# Nanobody design against a DUF559 domain-containing protein

The target, a DUF559 domain-containing protein from Caulobacteraceae: MENTSDTVRNRAKRLRRTMGLSERRLWRLLRANQLDGLHFRRQHPLGPFFLDFYCHAARLVVEVDGGAHSIPGRSEQDRKRDQWLDERGVSTLRLPDHLVENDINGALFEIRRAITTRLGTTEQP

The starting nanobody, numbered sequentially along its chain: QVQLVESGGGLVQAGGSLRLSCAASGFDFSTAPMYWYRQAPGKEREWVAAISSRGRIARYADSVKGRFTISRDNAKNTVYLQMNSLKPEDTAVYYCNVLLIGKDGGLESYWGQGTQVTVSA

Modelled complex:
């Protein structure tokens, strides 16, 4: 039987290895400090949650919603998760999967806007 | 090759207006969101405004909301920043910026050389 620490670590590894195509494409653009010099971590554990792409400098998580392309205000679980994060100073930007797939520039536009709203400035690469 | 050329800067009295232009070439302008940044002396470059590729969505820094308007003309490959009710704290070099996906699939950021805006009290 795996202990809780090992189970969490193993699940994070599996999630990173099995990301969908849209998540992989977005990660390729966020990794290695490519976006304005900011560091993103994928599948970052925070409390009871795993955050798709987390930028600590901006206290921002970017989530790619692969469900039925998200209905705004949909699930109570999402609302409670977002509230829990917000109480700890972490904002959530939820992007529909189809935006990432079909308009990656639009996805980057929303991510960059969210970052600059949180920081007020953007460093040069 | 990507080129961004800003123009329209100058000296203006507080309360005045200016319109900046950024002529873009070397990439598919109609598919790329465009950005304005500014950098005052001794400060880091800060975001001012952003506009989506089709021009339907615009976003602004809190410090310029209600005074600045970003727009674009995709037929002319040009993005604009209309600056009204200018204040001395708007004094800066203004830069046009674009994010593009490079040949290696990574993210590349391109900047113009900037245009100086000076707002006298």
């Amino acid at each position: 039987m795996e202990n809780t620490s090992d189970t969490v670590r193993n699940r994070a590894k599996r999630l990173r290895r099995t990301m969908g195509l849209s998540e992989r494409r977005l990660w390729r653009l966020l990794r290695a400090n490519q976006l304005d010099g900011l560091h993103f971590r994928r599948q970052h554990p925070l409390g009871p949650f795993f955050l798709d792409f987390y930028c600590h400098a901006a206290r921002l998580v970017v989530e790619v919603d692969g469900g039925a392309h998200s209905i705004p205000g949909r699930s109570e679980q999402d609302r409670k998760r977002d509230q829990w994060l917000d109480e700890r100073g972490v904002s959530t930007l939820r992007l529909p999967d189809h935006l990432v797939e079909n308009d990656i520039n639009g996805a980057l536009f929303e991510i960059r806007r969210a970052i600059t709203t949180r920081l007020g400035t953007t460093e040069q690469p | 090759q990507v080129q961004l050329v800003e123009s329209g800067g100058g000296l203006v009295q507080a309360g005045g207006s200016l319109r900046l232009s950024c002529a873009a070439s070397g990439f598919d302008f109609s598919t790329a969101p465009m950005y304005w940044y500014r950098q005052a002396p001794g400060k880091e470059r800060e975001w001012v405004a952003a506009i989506s590729s089709r021009g339907r969505i615009a976003r602004y820094a809190d410090s310029v909301k209600g005074r600045f308007t970003i727009s674009r003309d995709n037929a002319k490959n040009t993005v604009y920043l209309q600056m009204n009710s200018l204040k001395p704290e708007d004094t800066a070099v203004y830069y046009c910026n674009v994010l593009l996906i490079g040949k290696d699939g990574g993210l590349e950021s391109y900047w113009g050389q900037g245009t100086q805006v000076t707002v006298s009290a």

All structures and binding outcomes here were computed, and none was measured experimentally.

1. With isoleucine in place of both Arg59 and Asn97, predicted binding weakened relative to the incumbent, the starting design. In CDR2, Arg59 had lain against the target's Phe109 and Arg113, while Asn97 in CDR3 had hydrogen-bonded to its Arg112. Isoleucine cannot supply that bond, but the candidate could not be placed reliably, leaving the cause open.

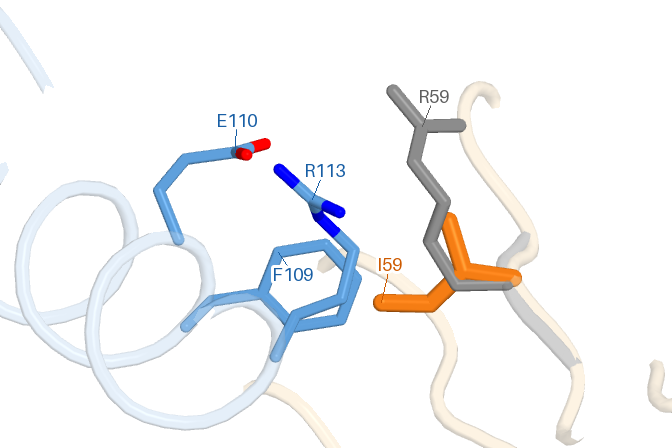
Isoleucine in place of Arg59, overlaid on the earlier pose near target Phe109, Glu110 and Arg113, with the old side chain gray, the new orange and the target blue. Dashes in these pictures mark polar contacts in a single prediction; a bond that most other predictions lack is treated as absent in the text.

2. The binder with isoleucine in place of Leu99 was predicted to underperform the incumbent by far. This CDR3 leucine had rested against the target's Arg112. No dependable pose emerged, but branching nearer the backbone may have spoiled a close fit.

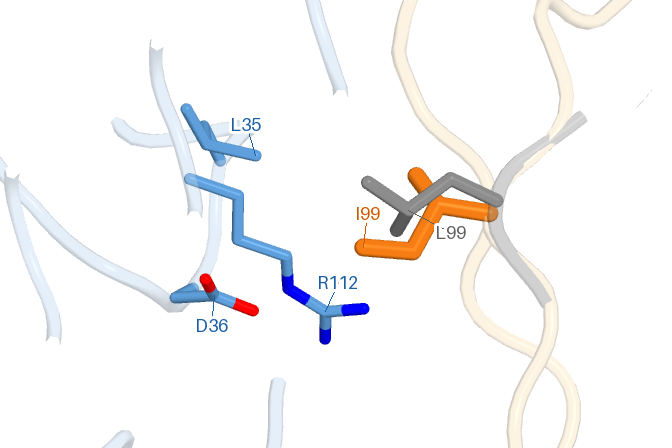
Isoleucine in place of Leu99, overlaid on the earlier pose near target Leu35, Asp36 and Arg112.

3. The next candidate carried tryptophan in place of Asn97. The predicted verdict was a severely impaired binder, with no trustworthy pose. Both replacements of Asn97 had removed the amide that bonded to the target's Arg112, suggesting that a small polar group suited this site.

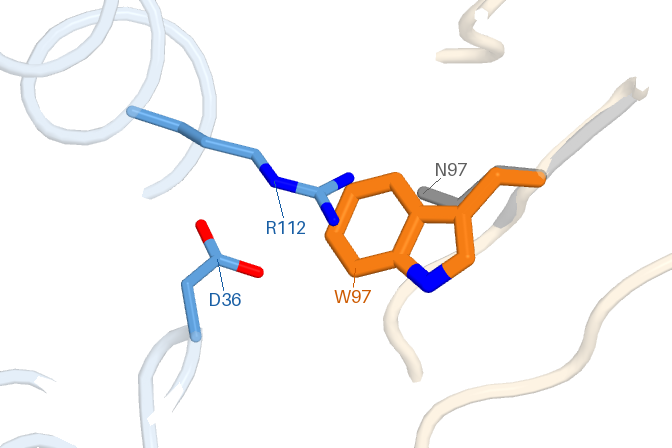
Tryptophan in place of Asn97, overlaid on the earlier pose near target Asp36 and Arg112.

4. Against the target, the candidate with valine in place of Ile101 performed better than the incumbent in prediction. The shorter CDR3 side chain kept its contact with the target's Leu29 and also met Ile104, perhaps settling more easily into this hydrophobic patch. The edit was carried forward.

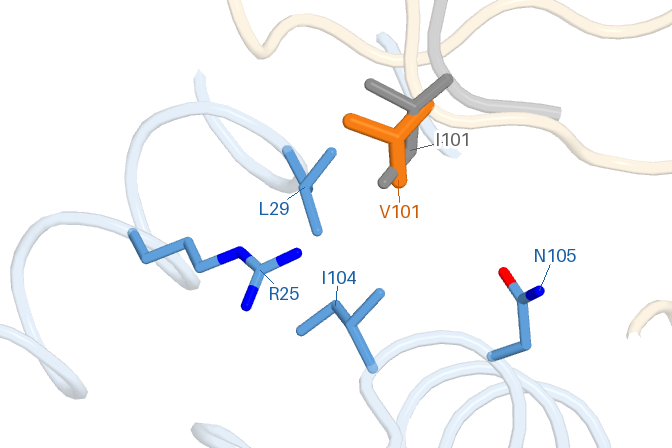
Valine in place of Ile101, near target Leu29 and Ile104.

5. With aspartate in place of Gly105 and arginine in place of Gly106, predicted binding improved. Both CDR3 glycines had only grazed the target. Asp105 now lay against the target's Arg25, Arg28 and Leu29 and formed salt bridges with the arginines, whereas Arg106 remained peripheral. Charge pairing was the likelier explanation, though the edits were not separated. Both were kept.

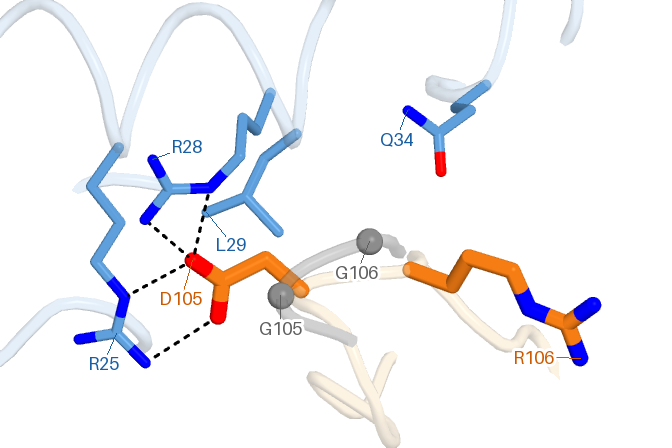
Aspartate and arginine in place of Gly105 and Gly106, near target Arg25, Arg28, Leu29 and Gln34.

6. The binder with glutamate in place of Pro33 and phenylalanine in place of Ser109 fell far below the incumbent in prediction. Pro33 in CDR1 had packed against the target's Asn105 and Phe109, while Ser109 in CDR3 had scarcely reached its Arg112. Either new charge or new bulk could have interfered, and the pose was too uncertain to tell.

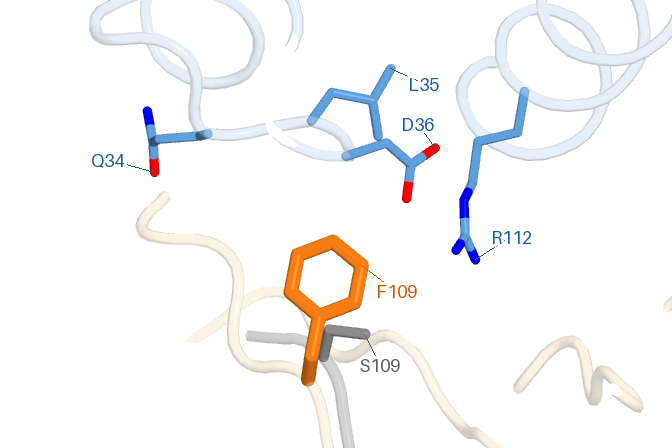
Phenylalanine in place of Ser109, near target Gln34, Leu35, Asp36 and Arg112.

7. For arginine in place of Tyr35 and histidine in place of Arg59, the predicted verdict was a much poorer binder, without a credible pose. Tyr35 in CDR1 had leaned on the target's Phe109 and Arg112, and Arg59 on its Arg113. A positive charge at binder position 35 may have been repelled by these target arginines.

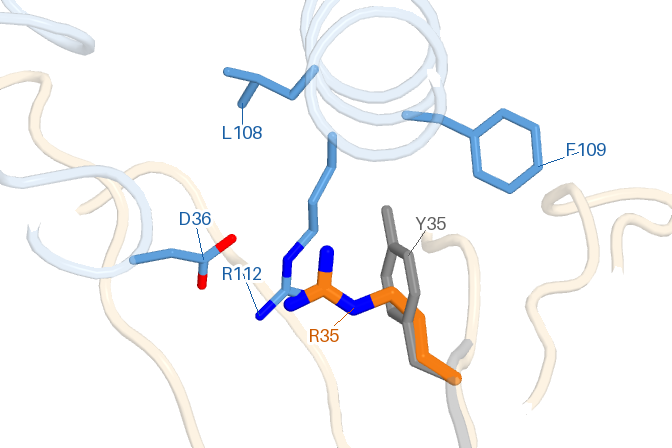
Arginine in place of Tyr35, overlaid on the earlier pose near target Phe109 and Arg112.

8. The candidate with proline in place of Thr31 and glutamine in place of Tyr35 performed far worse than the incumbent in prediction. Thr31's backbone had hydrogen-bonded to the target's Asn105. Proline might have distorted CDR1, and glutamine gave up the aromatic ring without adding a complementary charge. No reliable pose distinguished these possibilities.

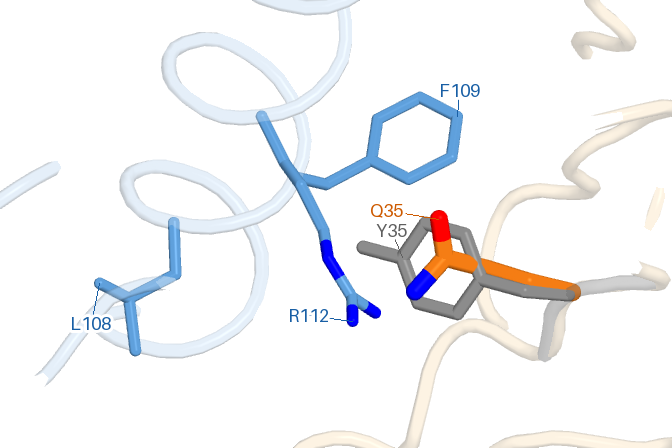
Glutamine in place of Tyr35, overlaid on the earlier pose near target Leu108, Phe109 and Arg112.

9. With arginine in place of Ala50 and tyrosine in place of Ser109, predicted binding weakened sharply. Arg50 in CDR2 kept alanine's contact with the target's Phe109 and bonded to its Thr116, Glu123 and Arg112 backbone. Tyr109 hydrogen-bonded to the target's Gln34 and Asp36. However, Arg50 brought like charge close to Arg112, and the binder's Leu107 left the target's Leu108. Repulsion or crowding may have outweighed the new bonds.

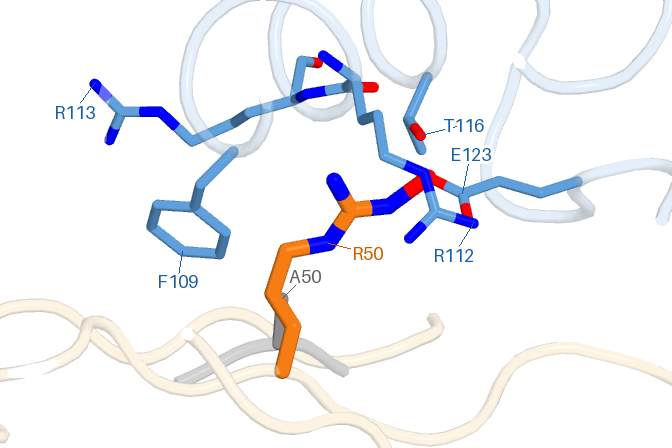
Arginine in place of Ala50, near target Phe109, Arg112, Thr116 and Glu123.

10. The binder with glutamate in place of Tyr35 and asparagine in place of Ser109 was predicted to outbind the incumbent. Glu35 gave up tyrosine's contact with the target's Phe109 but formed salt bridges with its Arg112 and Arg113, while Asn109 hydrogen-bonded to its Asp36. The binder's Arg59 traded proximity to Arg113's charge for a salt bridge with the target's Glu110, although framework Tyr37 lost its bond to Arg112. Better charge matching plausibly helped, and both edits were carried forward.

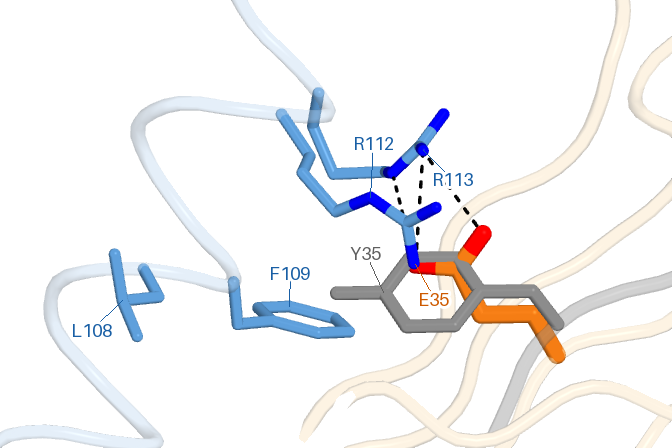
Glutamate in place of Tyr35, near target Phe109, Arg112 and Arg113.

11. For tyrosine in place of Glu35 and serine in place of Arg54, the predicted verdict was an impaired binder. Tyrosine regained the target's Phe109 but forfeited the salt bridges to Arg112 and Arg113. Position 54 in CDR2 made no lasting contact either way, pointing toward the lost glutamate.

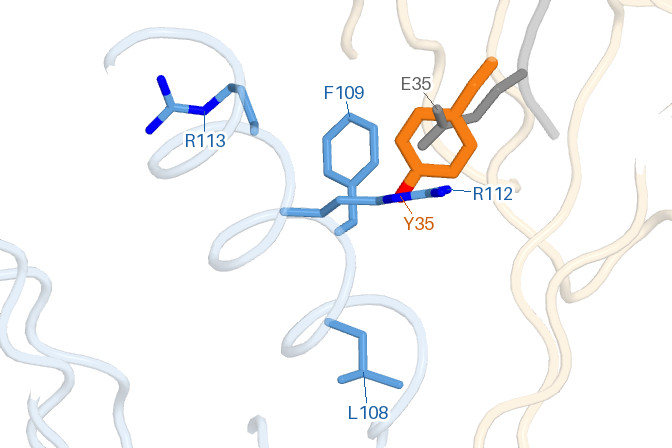
Tyrosine in place of Glu35, near target Phe109, Arg112 and Arg113.

12. The candidate with tyrosine in place of Glu35 and threonine in place of Ile57 performed worse than the incumbent in prediction. The glutamate's salt bridges vanished, as did Arg59's to the target's Glu110. In CDR2, the smaller, polar Thr57 only skimmed the target's Phe109, where isoleucine had packed. Either edit could have contributed.

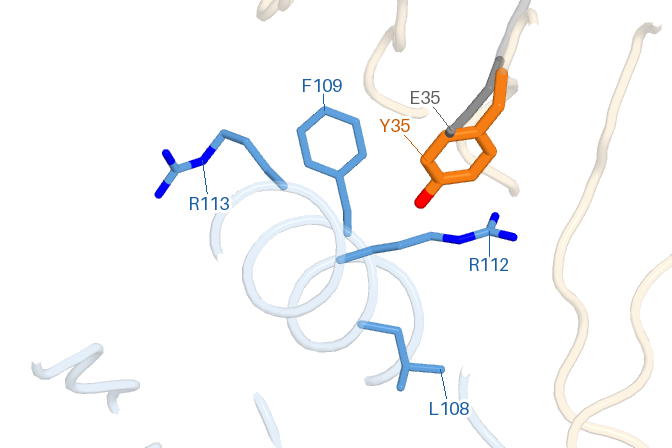
Tyrosine in place of Glu35, beside target Leu108, Phe109, Arg112 and Arg113.

13. With asparagine in place of Thr31 and tyrosine in place of Glu35, predicted binding weakened. Asn31 preserved the backbone bond to the target's Asn105. Tyr35 could not pair with the target's arginines, and the binder's Arg59 again sat near Arg113's like charge, suggesting an electrostatic cost.

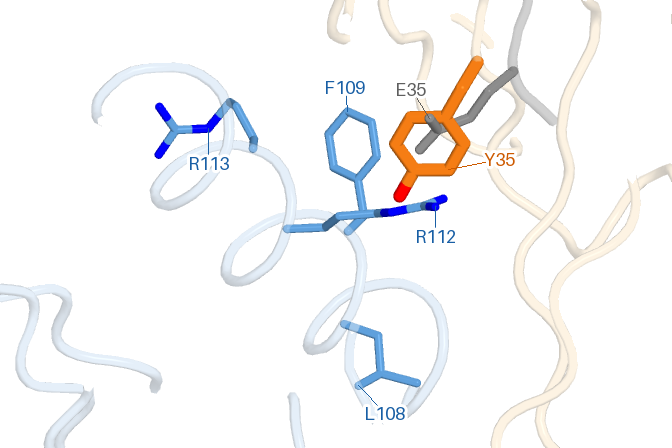
Tyrosine in place of Glu35, with target Phe109, Arg112 and Arg113.

14. The binder with leucine in place of Gly102 and glycine in place of Asp105 was predicted to underperform the incumbent. Position 102 in CDR3 made no persistent contact before or after. Gly105 surrendered the packing and salt bridges at the target's Arg25 and Arg28, supporting the inference that aspartate mattered there.

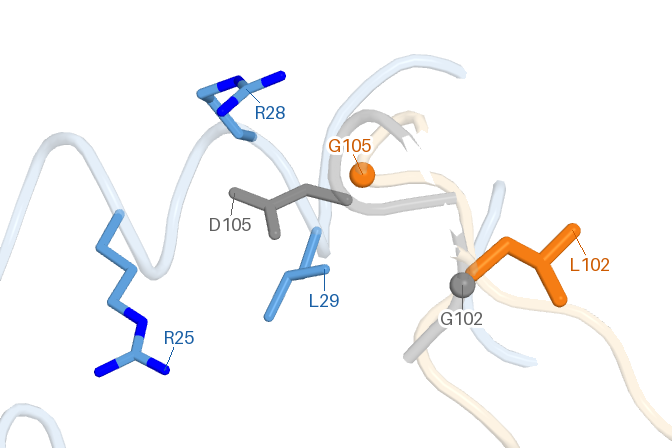
Glycine in place of Asp105 and leucine in place of Gly102, with target Arg25, Arg28 and Leu29.

15. For tyrosine in place of Glu35 and serine in place of Arg56, the predicted verdict was a weaker binder. Neither residue at CDR2 position 56 engaged the target steadily, so losing the salt bridges to its Arg112 and Arg113 was again the likelier cause.

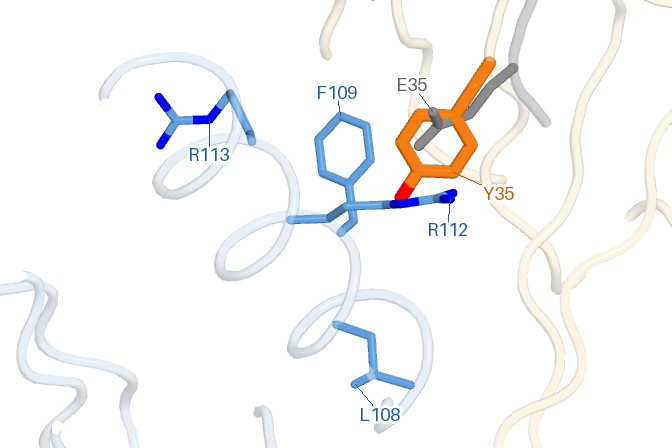
Tyrosine in place of Glu35, alongside target Phe109, Arg112 and Arg113.

16. The candidate with isoleucine in place of Leu107 and glutamine in place of Asn109 performed far worse than the incumbent in prediction. Ile107 in CDR3 still met the target's Leu29, Gln34 and Leu35 and added Leu108, but lost the backbone bond to Gln34. Gln109 kept the bond to the target's Asp36 and reached its Arg112. These modest shifts did not readily explain so large a decline.

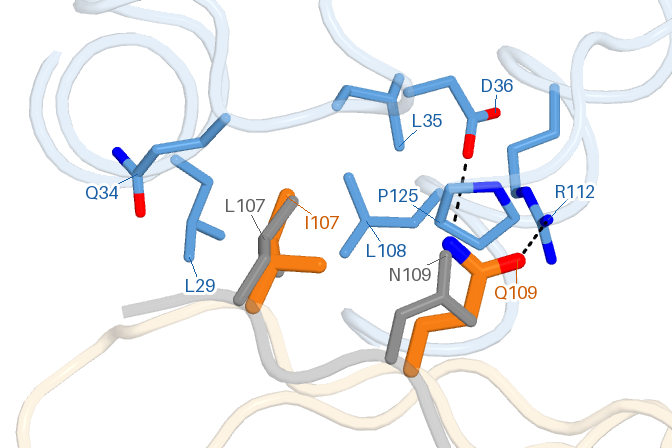
Isoleucine in place of Leu107 and glutamine in place of Asn109, near target Gln34, Leu35, Asp36 and Arg112.

17. With isoleucine in place of Ala32, predicted binding held about steady. Both CDR1 residues merely brushed the target's Asn105. Elsewhere, hydrogen bonds gained by the binder's Tyr37 and Asp105 may have offset Arg59's lost salt bridge. The incumbent stayed.

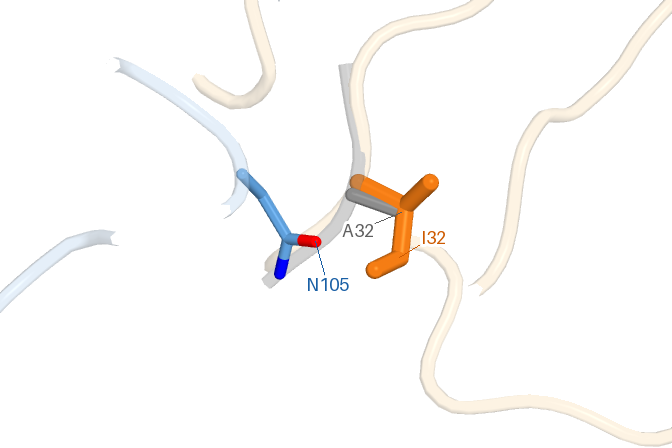
Isoleucine in place of Ala32, near target Asn105.

18. The binder with lysine in place of Thr31 and tyrosine in place of Glu35 was predicted to trail the incumbent. Lys31 retained the backbone bond to the target's Asn105, but salt bridges to its Glu110, Arg112 and Arg113 disappeared. Every return to Tyr35 had fared worse, implicating that edit, although it was never tested alone.

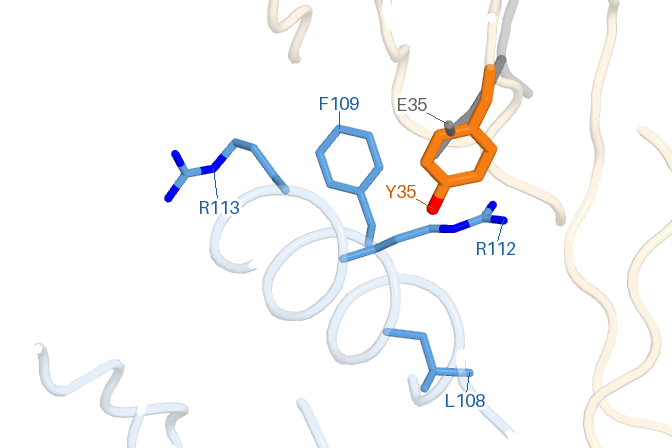
Tyrosine in place of Glu35, shown with target Leu108, Phe109, Arg112 and Arg113.

The best design overall was candidate 10, carrying Glu35, Val101, Asp105, Arg106 and Asn109. It had a confidently modelled interface and was predicted to bind far better than the start.

Its sequence: QVQLVESGGGLVQAGGSLRLSCAASGFDFSTAPMEWYRQAPGKEREWVAAISSRGRIARYADSVKGRFTISRDNAKNTVYLQMNSLKPEDTAVYYCNVLLVGKDDRLENYWGQGTQVTVSA

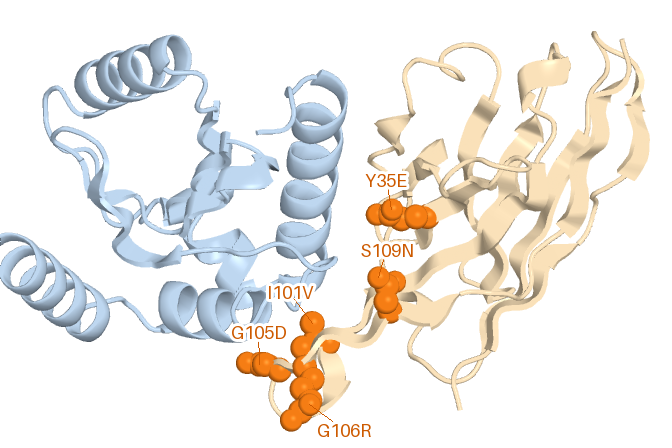
The final complex, with the target pale blue, the binder pale orange and side chains that differ from the start as orange spheres.

The predictions favored acidic side chains facing the target's helical arginines: glutamate at binder position 35 for Arg112 and Arg113, and aspartate at 105 for Arg25 and Arg28. They favored compact nonpolar packing, with the binder's Pro33, Ala50 and Ile57 around the target's Phe109, Leu99 against Arg112, and Val101 and Leu107 at Leu29. Small amides at binder positions 97 and 109 supplied hydrogen bonds to the target's Arg112 and Asp36, while the binder's Arg59 paired with Glu110.

The clearest edits to avoid were tryptophan at binder position 97 and isoleucine at 99. Paired edits also cautioned against added positive charge near the target's Arg112, larger residues at binder position 109, and disturbing the backbone bonds from binder positions 31 and 107. Extra contacts alone did not ensure better predicted binding.